User: Here are a bacterial polyphosphate kinase-2-related domain-containing protein and an 82-residue minibinder.

Target: MAQPIKVTSKIRLSNFKPDYRAGMSKEEAREQTTKLCFRIAELQQLLYANSNHSLIILLQGMDTSGKDGAGKRVLEFVPPSGVETTSFKVPSSEELAHDYLWRAHKAVPRYGHFGVFNRSYYEDVLVVRVMDLVPKPVWKARYEQINSFEKLLSDNNYIVLKFFLHISKEEQAARLRARIEDPTKNWKFEESDLEMRKHWDDFQEAYEDAINKCSTNYAPWHIIPADHKWFRDYAIAGVVVDALQKLKMKWPKPKIDLSKVKIK

Starting binder: QRRKPFSYKDFLEYQIEYFKYLIKKLIRYLNDDDDDDDDDDDDDDDDPDDDGFIVVYFIYMFLPRLYARFIEYLADFEKEKR

Where do they meet?

Advisor: Binder helix 1 lies along the target's Gln44 to Ala49 and Glu76 to Ser81. Helix 2 covers target Phe38 and reaches Trp251, while an aspartate-rich loop between the helices faces lysines and arginines. All structures here are computed, as is every verdict on whether a swap helps binding, hurts it or leaves it alone.

User: What does the first step, E17Y with F53Y, do?

Advisor: Computed binding goes down sharply. In the parent, the best design so far, Glu17 hydrogen-bonds to target Ser81, and Phe53 rests against target Glu31, Thr34 and Lys35. The variant has no reliable placement, so neither swap can be singled out.

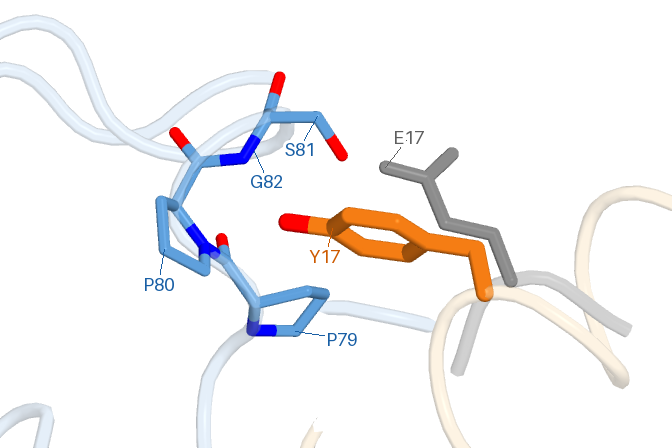
E17Y overlaid on the parent's pose near target Pro79 to Gly82, with the old side chain gray, the new one orange and target residues blue. Each close-up shows one of several predicted models, with close polar atoms joined by dashes; the text goes by what most predictions agree on, which may be fewer bonds.

User: And Y14H, in helix 1?

Advisor: It is predicted to impair binding. Tyr14 hydrogen-bonds to target Gln44 and nestles among Gln45, Tyr48 and Pro79. The variant's pose is uncertain, but histidine may be too short to fill that space.

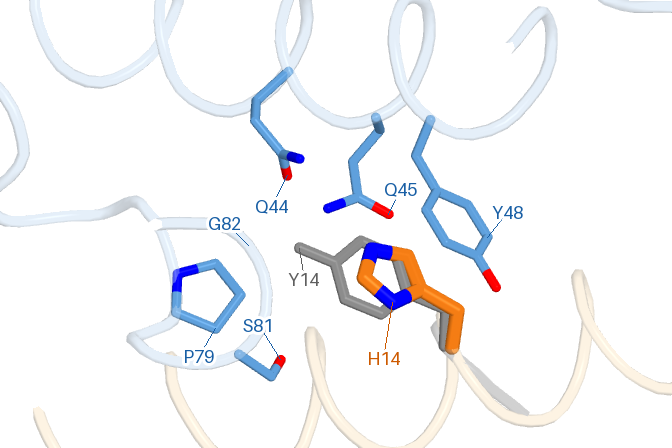
Y14H beside target Gln44, Gln45, Tyr48 and Pro79.

User: What about Y21H with D76A?

Advisor: This pair is predicted to improve binding and becomes the parent. Tyr21 hydrogen-bonds to the backbone of target Glu76. His21 keeps that bond and adds one to Val78's backbone, still touching Phe77, Pro79 and Pro80. Its compact, polar ring may suit this exposed backbone. In helix 2, Ala76 gives up a salt bridge to target Lys253, and elsewhere binder Glu17 loses its hydrogen bond. The swaps' separate effects are unknown.

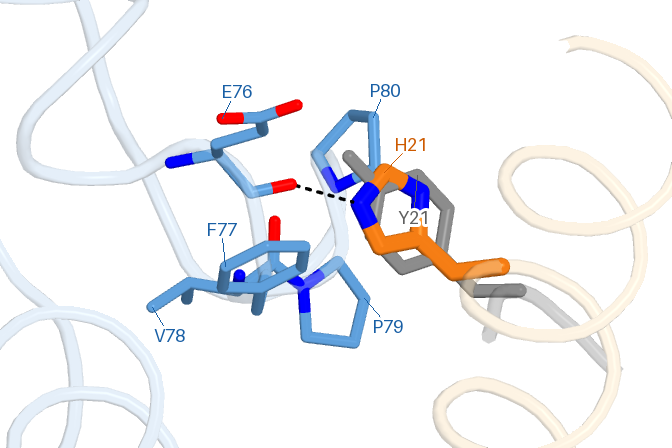
Y21H against target Glu76 to Pro80.

User: How does Y14H fare on this parent?

Advisor: It is expected to be a much weaker binder. Tyr14 here bonds to target Gln44 and touches Tyr48, Pro79 and Gly82, while the histidine variant again lacks a dependable pose. Losses in both backgrounds suggest that tyrosine's reach matters.

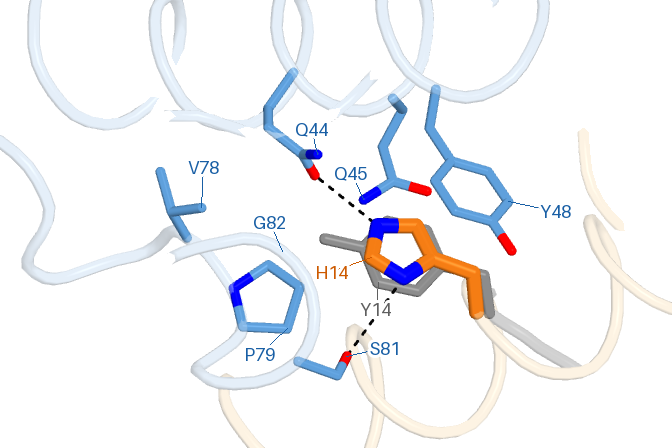
Y14H near target Gln44, Tyr48, Pro79 and Gly82.

User: What happens with D50E, at the start of helix 2?

Advisor: Computed binding goes down. Like Asp50, the longer Glu50 forms a salt bridge with target Arg30, and it also reaches Arg73. These contacts don't explain the drop.

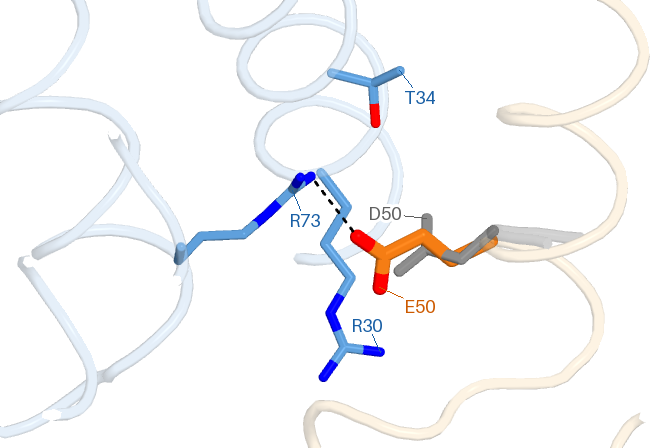
D50E with target Arg30, Thr34 and Arg73.

User: And K25R together with D42G?

Advisor: The pair is predicted to be deleterious. Lys25 leans on target Glu76, whereas Arg25 forms a salt bridge with it and touches Phe77, which binder Ile54 no longer contacts. Loop position 42 only grazes target Lys185 and Lys229, before and after. Glycine removes a charge and may loosen the loop, but either swap could be responsible.

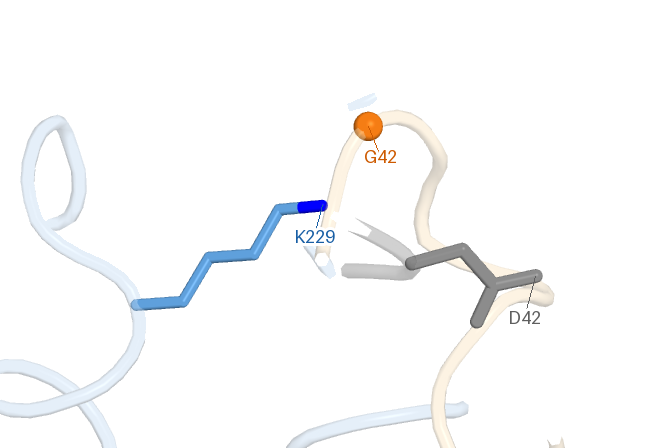
D42G near target Lys229, with the old binder overlaid on the new pose.

User: What does E17R do?

Advisor: The design is far less likely to bind, by the model. Glu17 only brushes target Pro79 and Ser81, yet arginine leaves the complex without a trustworthy pose. Both variants with a larger residue here fare badly, so crowding is possible, though the earlier one also carries F53Y.

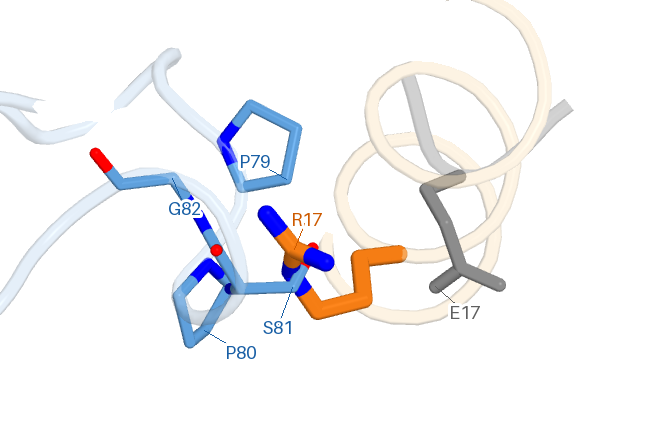
E17R overlaid on the parent's pose near target Pro79 to Gly82.

User: How about R3Q with L22I?

Advisor: Together they are predicted to impair binding. Near the binder's N-terminus, Arg3 skims target Asn52 and Asn157, while Gln3 settles against Asn52. In helix 1, Ile22 touches target Phe77 just as Leu22 does. Isoleucine's branching is less favorable in a helix, but the contacts reveal no clear cause.

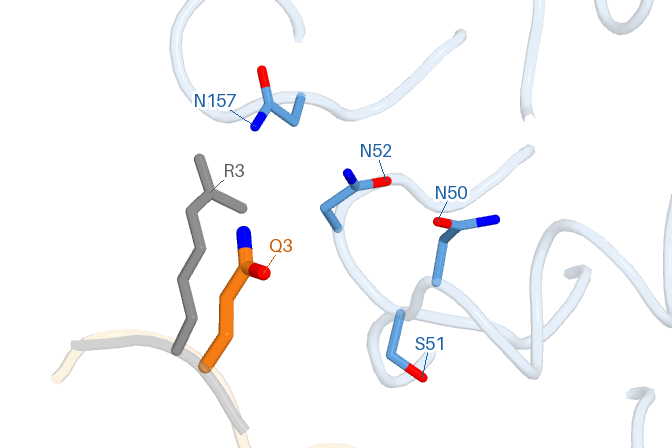
R3Q near target Asn52 and Asn157.

User: And F11W, in helix 1?

Advisor: It is expected to be a weaker binder. Phe11 sits against target Ala49 and Trp251, and tryptophan adds Tyr48. However, binder Tyr73 loses its hydrogen bond to the backbone of target Pro252, and binder Phe53 leaves Lys35. The larger ring may nudge helix 2 out of place.

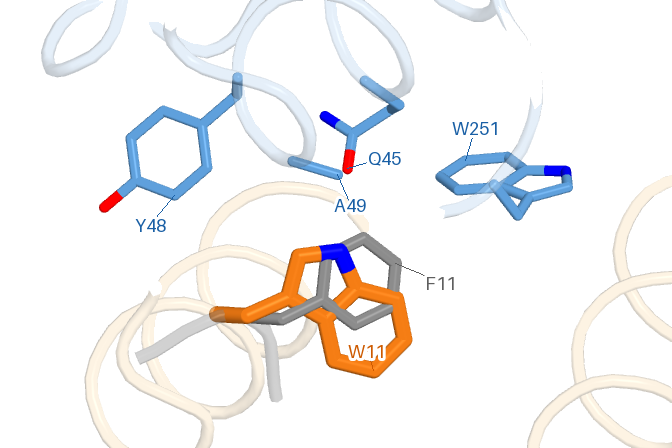
F11W among target Tyr48, Ala49 and Trp251.

User: What comes of Y18H with E72Y?

Advisor: Computed binding goes up, and both swaps are carried forward. Tyr18 hydrogen-bonds to target Gln44 and the backbone of Ala41. His18 bonds instead to Gln45 and the backbone of Phe77, still lying against Ala41, Gln45 and Pro79. Glu72 has no lasting contact, while Tyr72 lightly touches target Pro252 to Pro254. Binder Phe11 also gains target Tyr48, and Tyr14 regains Gln45. Helix 1 may sit more snugly, though neither swap is tested alone.

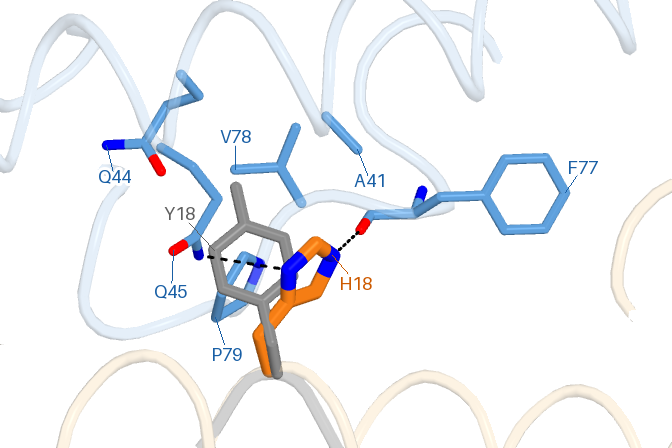
Y18H with target Ala41, Gln44, Gln45, Phe77 and Pro79.

User: And D38Q, in the loop?

Advisor: It is predicted to be neutral, so the parent stays. Asp38 lies near the like-charged target Asp68, while Gln38 just reaches target Lys188. Removing that apparent repulsion brings no clear benefit, perhaps because the loop is flexible.

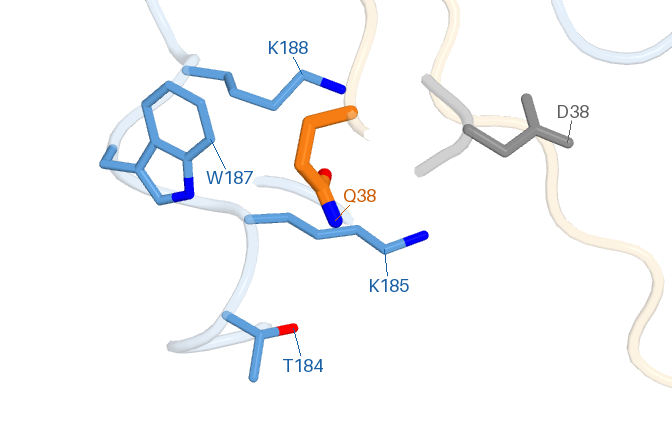
D38Q near target Lys185 and Lys188, with the old binder overlaid on the new pose.

User: What about F58H, in helix 2?

Advisor: This swap is predicted to be beneficial and joins the parent. Both rings lie against target Phe38, but the binder shifts. Its Gln15 gains a hydrogen bond to target Gln45, Lys25 a salt bridge to Glu76, and Asp42 a contact with Thr64. Meanwhile, binder Arg3, His18 and Phe53 lose target Tyr111, Ala41 and Glu31, respectively. The benefit may come from the smaller ring allowing this repositioning.

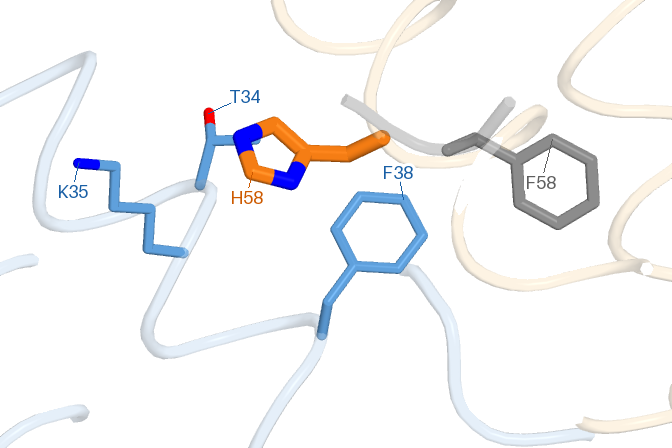
F58H beside target Thr34, Lys35 and Phe38.

User: What does Q1G do at the N-terminus?

Advisor: Computed binding is about the same, and Gln1 stays. Glycine gives up its hydrogen bond to target Tyr111, and some loop contacts rearrange. That terminal bond seems dispensable.

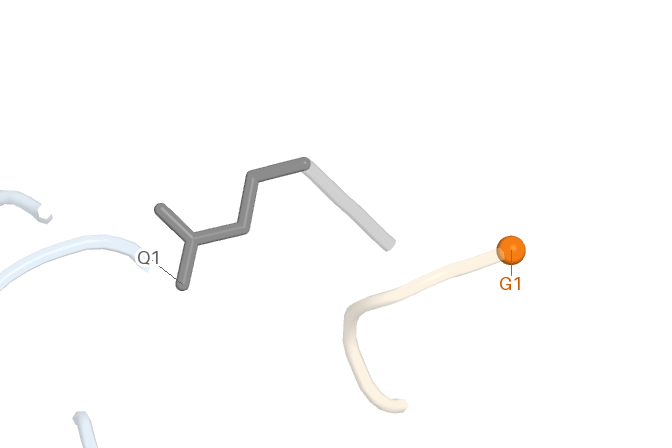
Q1G with the old binder overlaid on the new pose and no target residue close enough to draw.

User: And D34A, in the loop?

Advisor: The design is about as likely to bind, by the model, so the swap is not kept. Neither Asp34 nor Ala34 holds a steady contact. Other binder aspartates gain salt bridges to target Lys72 and Arg30 and lose one to Lys185, suggesting interchangeable pairings.

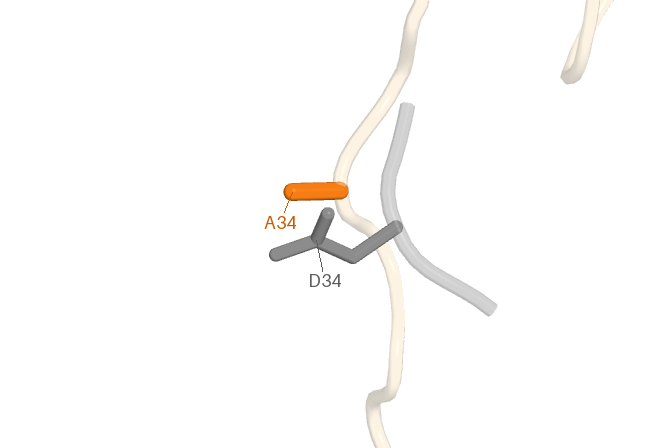
D34A, with no target residue near enough to show.

User: How does K25S fare?

Advisor: It is predicted to be neutral, leaving the parent unchanged. The short serine gives up Lys25's salt bridge with target Glu76 and only grazes Glu76 and Phe77. That bridge apparently adds little.

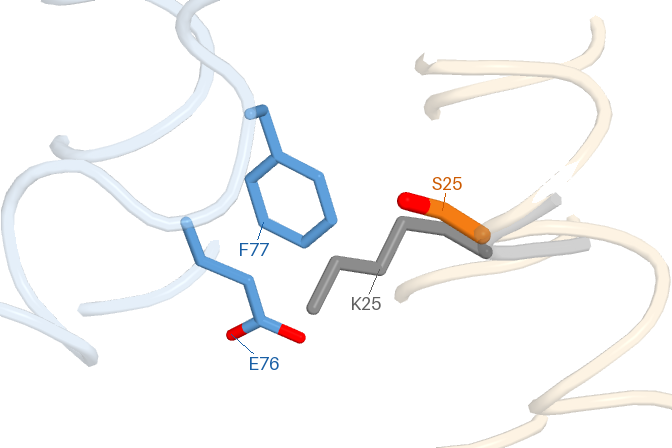
K25S near target Glu76 and Phe77.

User: Which design is best overall?

Advisor: The one carrying Y18H, Y21H, F58H, E72Y and D76A. It is expected to be a much stronger binder than the start, and its interface is modelled with confidence.

Final binder: QRRKPFSYKDFLEYQIEHFKHLIKKLIRYLNDDDDDDDDDDDDDDDDPDDDGFIVVYHIYMFLPRLYARFIYYLAAFEKEKR

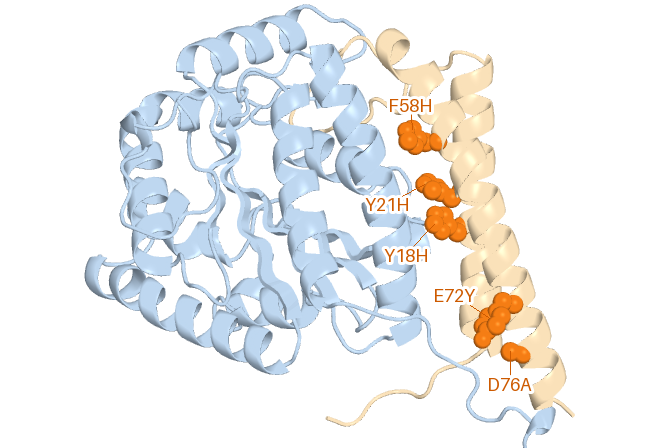
The final complex, with the target pale blue, the binder pale orange and the changed side chains as orange spheres.

User: What does this target want from a binder?

Advisor: The predictions favor an aromatic face on helix 1, with Phe11 against target Ala49 and Trp251, and Tyr14 reaching Gln44 and Tyr48. They favor compact, hydrogen-bonding histidines at binder positions 18 and 21, along the backbone of target Glu76 to Val78, although each arrives with a partner swap. On helix 2, they prefer histidine to phenylalanine at 58, against target Phe38, and accommodate Tyr72 and Ala76 beside target Pro254.

The acidic loop faces basic target residues, but the charges at binder positions 34 and 38 look optional, as does Lys25 on helix 1. The predictions argue against histidine at 14, arginine at 17, tryptophan at 11 and glutamate at 50, where even an added salt bridge comes with lower computed binding.